Design review of a minibinder against a Bacillota PPC domain-containing protein

Target sequence, possibly one domain of the full protein: MKVKEFKQGRTFMGRLPKGEDLLTSIEAIAKEKEIKVARVELIGVVENAVVGFFQHDKKQYKPIKIDEHMEIVNAVGNISQKDGEIKAHIHITLGDQDGNTYSGHLMEGSNIFAGEIVMQELVGPELHRKYDESTGISLWDIN

Starting binder, 63 residues: VYRLSEEDQEYVLRLLLRRARRGGSFRSVVDMLIEYGFADPDNEDELIAQLEQIMRDNGIEFR

The site on this PPC domain-containing protein spans strands, loops and a helix. Binder helix 1 lies over target E108: Y11 hydrogen bonds to its backbone, L15 rests against it, and R18 and R19 form salt bridges with it. Binder E7, D8 and Y11 also meet target K65. The end of binder helix 2 and the following loop make backbone hydrogen bonds with target Q60 and Y61, while binder Y36 and F38 together cover target Y61, P63, K65, H105 and M107.

All structures here are computer models, and every effect on binding is predicted from them rather than measured. Each design is built on the template, meaning the best design so far, and is compared with it.

The first design combines R19I in helix 1 with F38W in the loop after helix 2, and predicted binding suffers badly. The model finds no reliable placement for the binder. Isoleucine cannot keep the salt bridge from R19 to target E108, and tryptophan may be too bulky where F38 meets target P63, K65 and M107. Either could be responsible, and the starting binder remains the template.

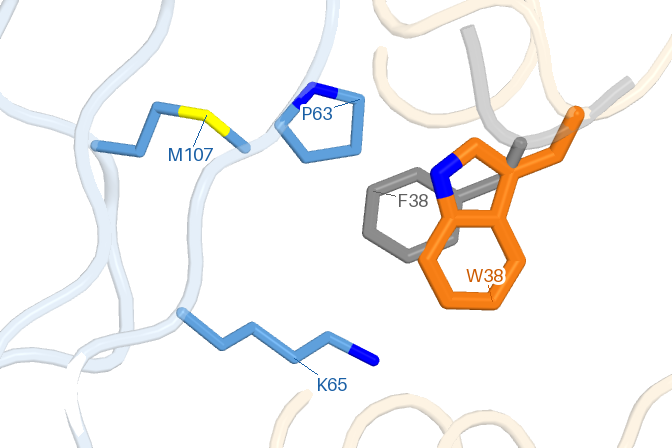
F38W is shown with the variant laid onto the earlier pose, the old side chain in gray, the new one in orange, and target P63, K65 and M107 in blue. In every panel, a dashed line is a polar contact in that particular model; some don't hold up in repeat predictions, and the text doesn't count them.

Checked in silico, G24N looks like an upgrade. The glycine, in the loop after helix 1, has no lasting contact with the target, whereas asparagine lies against target E85 and hydrogen bonds to it. An amide is a good donor for a carboxylate, which plausibly explains the gain. Contacts shift elsewhere too: binder R19 gains a salt bridge to target E27, and binder R22 gains hydrogen bonds with target T24 and K31, while binder E7 and Y11 lose packing around target K65 and V50. G24N is carried forward.

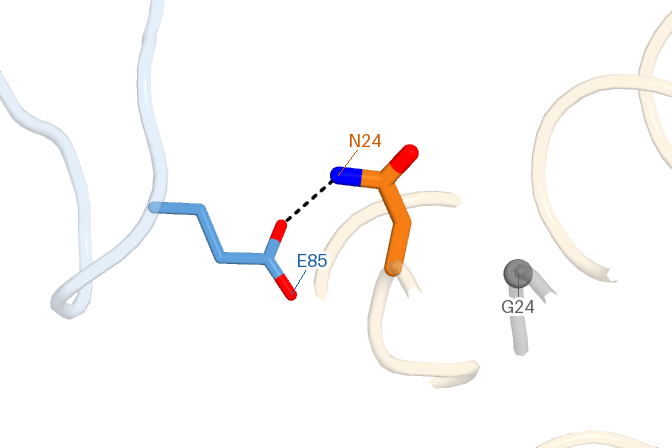
G24N is shown beside target E85.

With L15V on the binder, predicted binding is up against the template. This helix 1 position touches target E108 both before and after, so its own contacts do not explain the gain. Binder Y36, however, recovers the hydrogen bond and packing with target H105 seen in the starting model, so the shorter side chain may let the helices settle differently on the site. L15V joins the template.

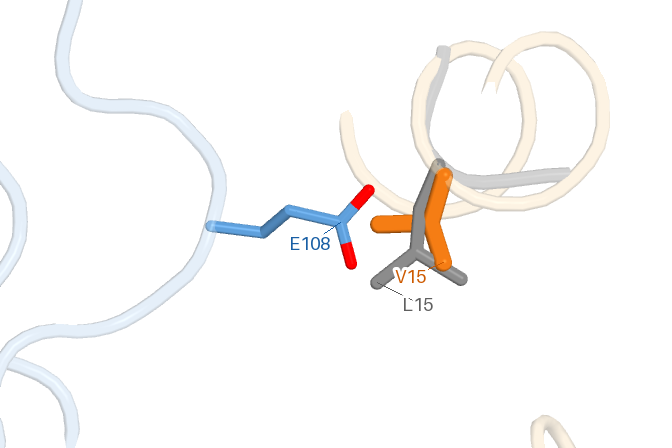
L15V is shown beside target E108.

Y36W and F38Y, when placed in the template, favorably shift computed binding. At the end of helix 2, binder Y36 contacts target Y61, H105 and M107. Tryptophan keeps M107, gives up Y61 and the hydrogen bond to H105, and reaches target L23 and E108. Binder residue 38 rests on target P63 with either ring. The broader indole plausibly suits the nonpolar surface of target L23 and M107, but this design cannot divide the credit between the mutations. Both are kept.

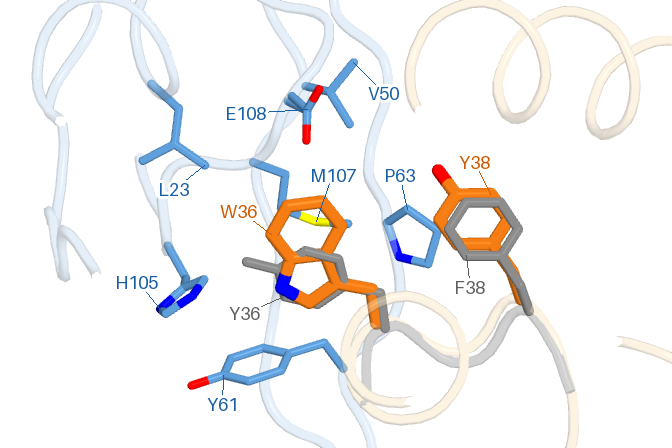
Y36W and F38Y are shown among target L23, V50, Y61, P63, H105, M107 and E108.

In the case of E7K with A39V, predicted binding suffers. Binder E7, early in helix 1, forms a salt bridge with target K65, while lysine bears the same charge as that partner and hardly reaches it. Binder loop residue 39 keeps its hydrogen bond to target Q60, which is made through the backbone. The charge reversal is therefore the likelier cause, though it is not tested alone. Neither mutation is kept.

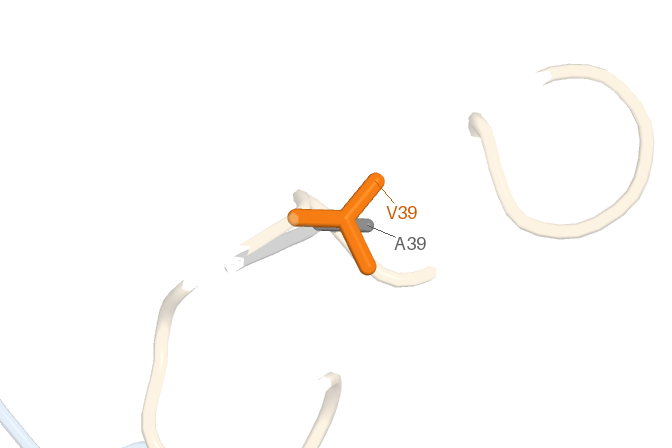
A39V is shown, with no target residue near enough to draw.

Modelled together, Y11R and N24R look like a severe downgrade. No dependable complex emerges, so only the old contacts offer clues. Binder Y11 lies against target E108 and hydrogen bonds to its backbone, and binder N24 hydrogen bonds to target E85. Arginine might seem a natural partner for these glutamates, but it has neither the aromatic ring of tyrosine nor the short reach of asparagine, and at position 11 it would bring positive charge near target K65. The template stands.

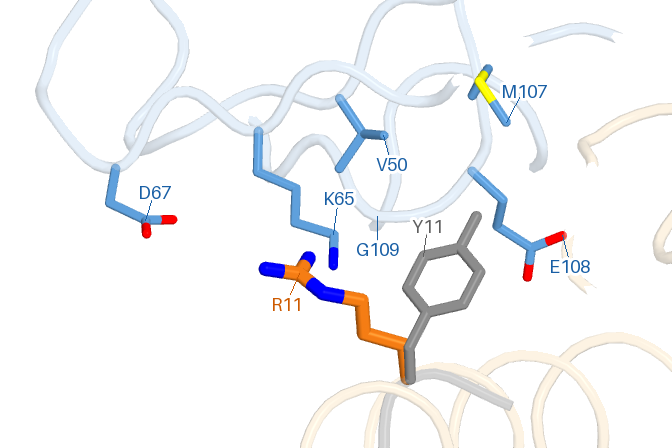
Y11R is shown with target V50, K65, D67, M107, E108 and G109.

With Y11K and D40H on the binder, predicted binding is far below that of the template. Lysine loses the tyrosine's hold on target E108 and sits close to the like charge of target K65, and binder Y38 comes away from target P63. Binder loop residue 40 only grazes target Q60 as either aspartate or histidine. Together with the previous design, this suggests that a positive side chain is a poor substitute for Y11, although each case includes another mutation. Both changes are dropped.

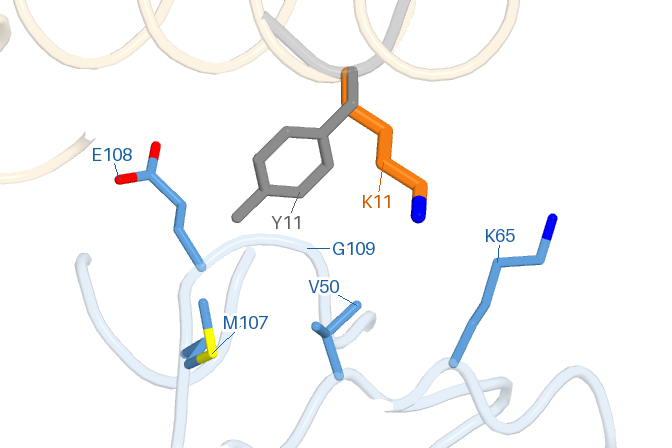
Y11K is shown with target V50, K65, M107, E108 and G109.

R19N, when placed in the template, unfavorably shifts computed binding. From helix 1, the arginine forms salt bridges with target E27 and E108 and lies along the latter. Asparagine, shorter and neutral, manages only a hydrogen bond to E108. Binder R18 also loses its packing there, and binder N24 loses its hydrogen bond to target E85. This mutation stands alone, so it is good evidence that reach, positive charge or both matter at this acidic patch. R19 stays.

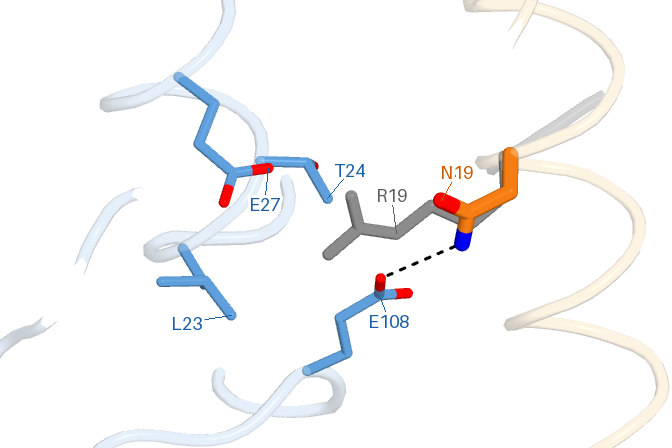
R19N is shown with target L23, T24, E27 and E108.

As for R22L with W36Y, predicted binding is essentially unaffected. Near the end of helix 1, leucine gives up the arginine's salt bridge to target E20 and hydrogen bond to target T24, but still touches T24 and adds target A28. Tyrosine at binder position 36 returns to target Y61 and H105, leaving target L23 and E108. The mutations may each be neutral, or a gain from one may cancel a loss from the other. The template is unchanged.

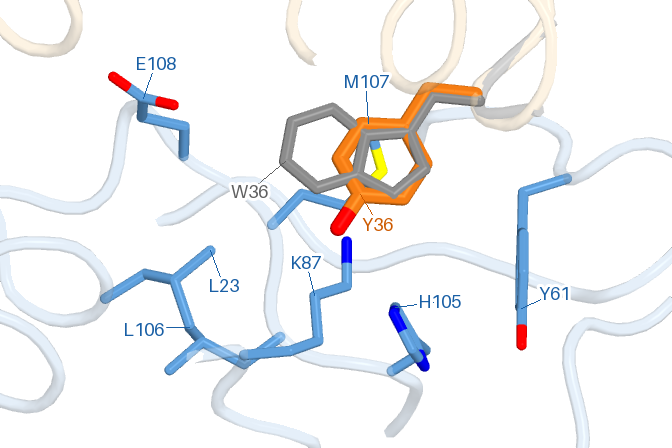
W36Y is shown among target L23, Y61, K87, H105, L106, M107 and E108.

Checked in silico, Q9R with R22L looks like an upgrade. Binder position 9, in helix 1, makes no persistent target contact before or after. Binder L22 again lies against target T24 and A28 and keeps the backbone hydrogen bond to target K31, while binder R18 moves its packing from target E108 to T24. Leucine plausibly suits the methyl groups on this face of the target helix. If so, W36Y may have masked that benefit in the previous design, but an indirect contribution from Q9R cannot be excluded. Both mutations enter the template.

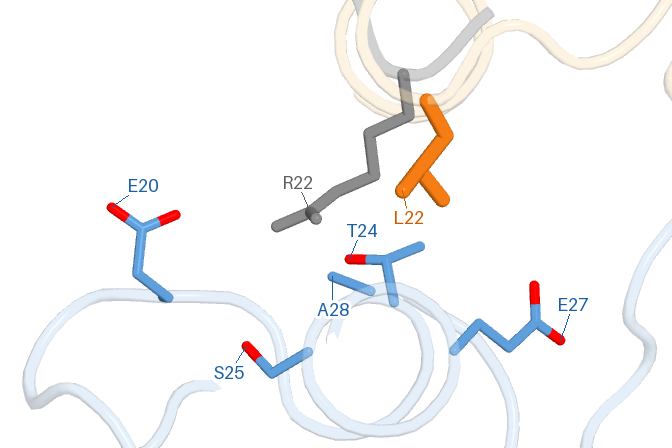
R22L is shown with target E20, T24, S25, E27 and A28.

With V1P on the binder, predicted binding is flat against the template. Neither valine nor proline at the binder's N-terminus engages the target steadily, which fits the lack of effect. The mutation is not kept.

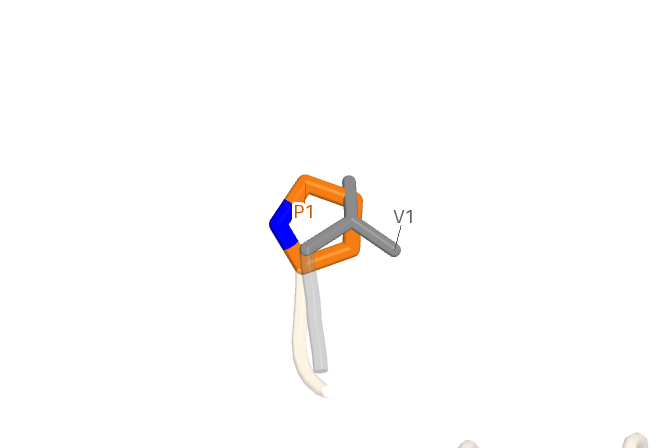
V1P is shown, with no target residue close enough to appear.

R21K and E46D, when placed in the template, leave computed binding about where it was. Binder R21 in helix 1 only brushes target E20, and lysine has no regular partner. Binder position 46, in helix 3, stays out of the interface with either acid. Both mutations preserve charge and appear to disturb little, and neither is carried forward.

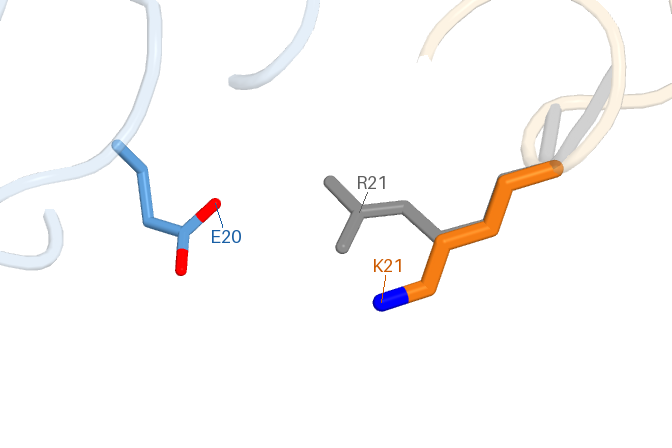
R21K is shown near target E20.

In the case of R14G with D31E, predicted binding is much the same. Binder position 14 in helix 1 has no stable target contact either way. In helix 2, binder D31 sits near the like charge of target D83, and glutamate leaves that mismatch in place, so the design says nothing about removing the charge. The template stands.

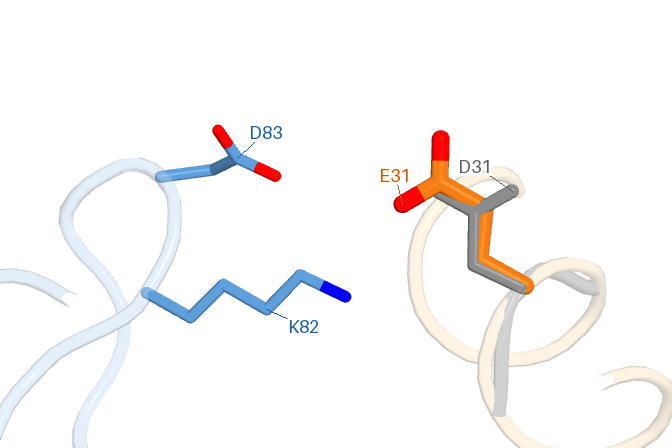
D31E is shown near target K82 and D83.

Modelled alone, M32L looks like a wash. The helix 2 methionine skims target E108, and leucine skims both E108 and target K87. Exchanging nonpolar side chains of similar size probably matters little where contact is so light. M32 stays.

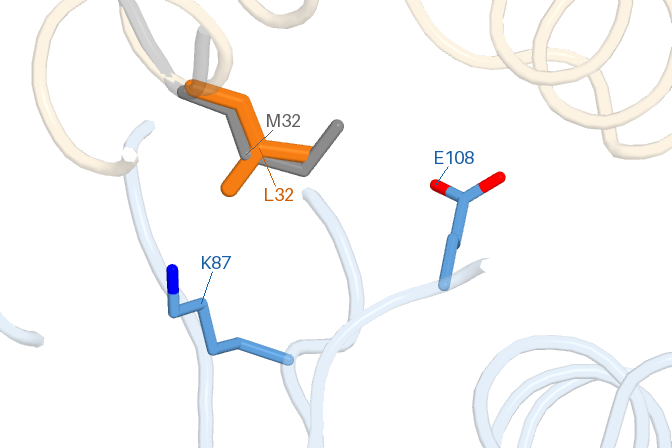
M32L is shown with target K87 and E108.

With R21P on the binder, predicted binding is down against the template. The faint contact with target E20 disappears, but it also does so with lysine at no evident cost. The likelier cause is the backbone, since proline lacks the amide hydrogen a helix needs and may distort the end of helix 1. In keeping with that, binder L22 loses its packing against target A28, as does binder N24 against target E85. The mutation is dropped.

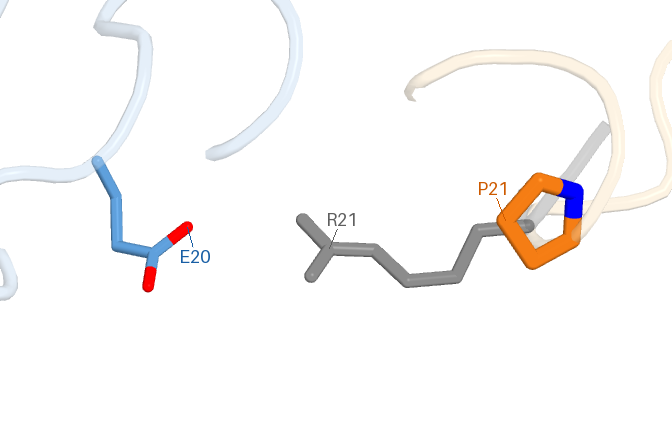
R21P is shown near target E20.

R19A and W36M, when placed in the template, shift computed binding sharply for the worse. The model cannot settle on a bound arrangement. Alanine cannot form the salt bridges to target E27 and E108, and flexible methionine lacks the broad ring that covers target L23, M107 and E108. Weakening both helices' grip on the same patch may be too much, although each mutation's share is unknown. Neither is kept.

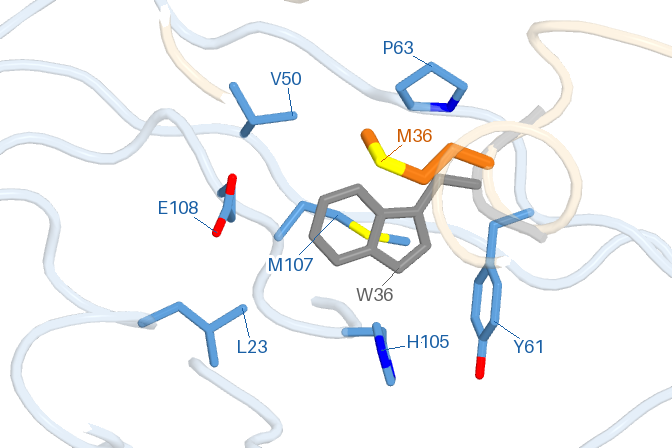
W36M is shown among target L23, V50, Y61, P63, H105, M107 and E108.

The best design overall carries Q9R, L15V, R22L, G24N, Y36W and F38Y. It is predicted to bind far better than the starting binder, and its interface is modelled with confidence.

Final binder sequence: VYRLSEEDREYVLRVLLRRARLGNSFRSVVDMLIEWGYADPDNEDELIAQLEQIMRDNGIEFR

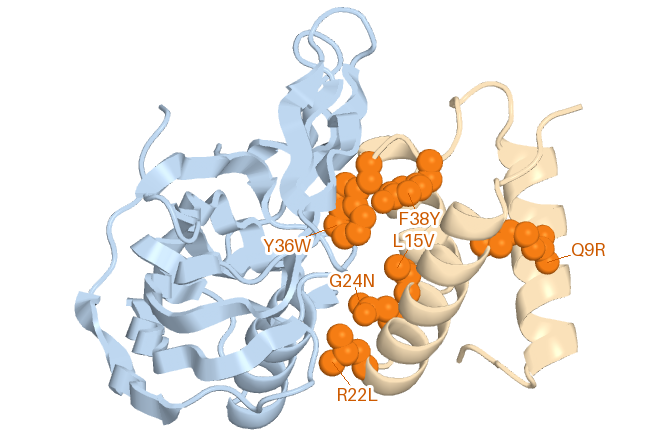
The whole final complex is shown with the target in pale blue, the binder in pale orange, and side chains that differ from the start as orange spheres.

The predictions favor a binder that surrounds target E108, with tyrosine at position 11 to bond to its backbone, valine rather than leucine at 15, and arginines at 18 and 19 to pair with its charge. Binder R19 also reaches target E27, and every design that replaces it fares worse. Around that center, the models favor a hydrogen-bonding asparagine at binder position 24 facing target E85, and probably an acid at 7 facing target K65.

On the nonpolar surfaces, the favored design places leucine at 22 against target T24 and A28, tryptophan at 36 against target L23 and M107, and tyrosine at 38 against target P63, although these preferences come only from paired mutations. It also retains backbone hydrogen bonds from binder I34, E35 and A39 to target Q60 and Y61. The predictions offer little reward for conservative swaps at the fringe of the interface, and they argue against positive charge at 7 or 11 near target K65, a shorter neutral side chain at 19, and proline near the end of helix 1.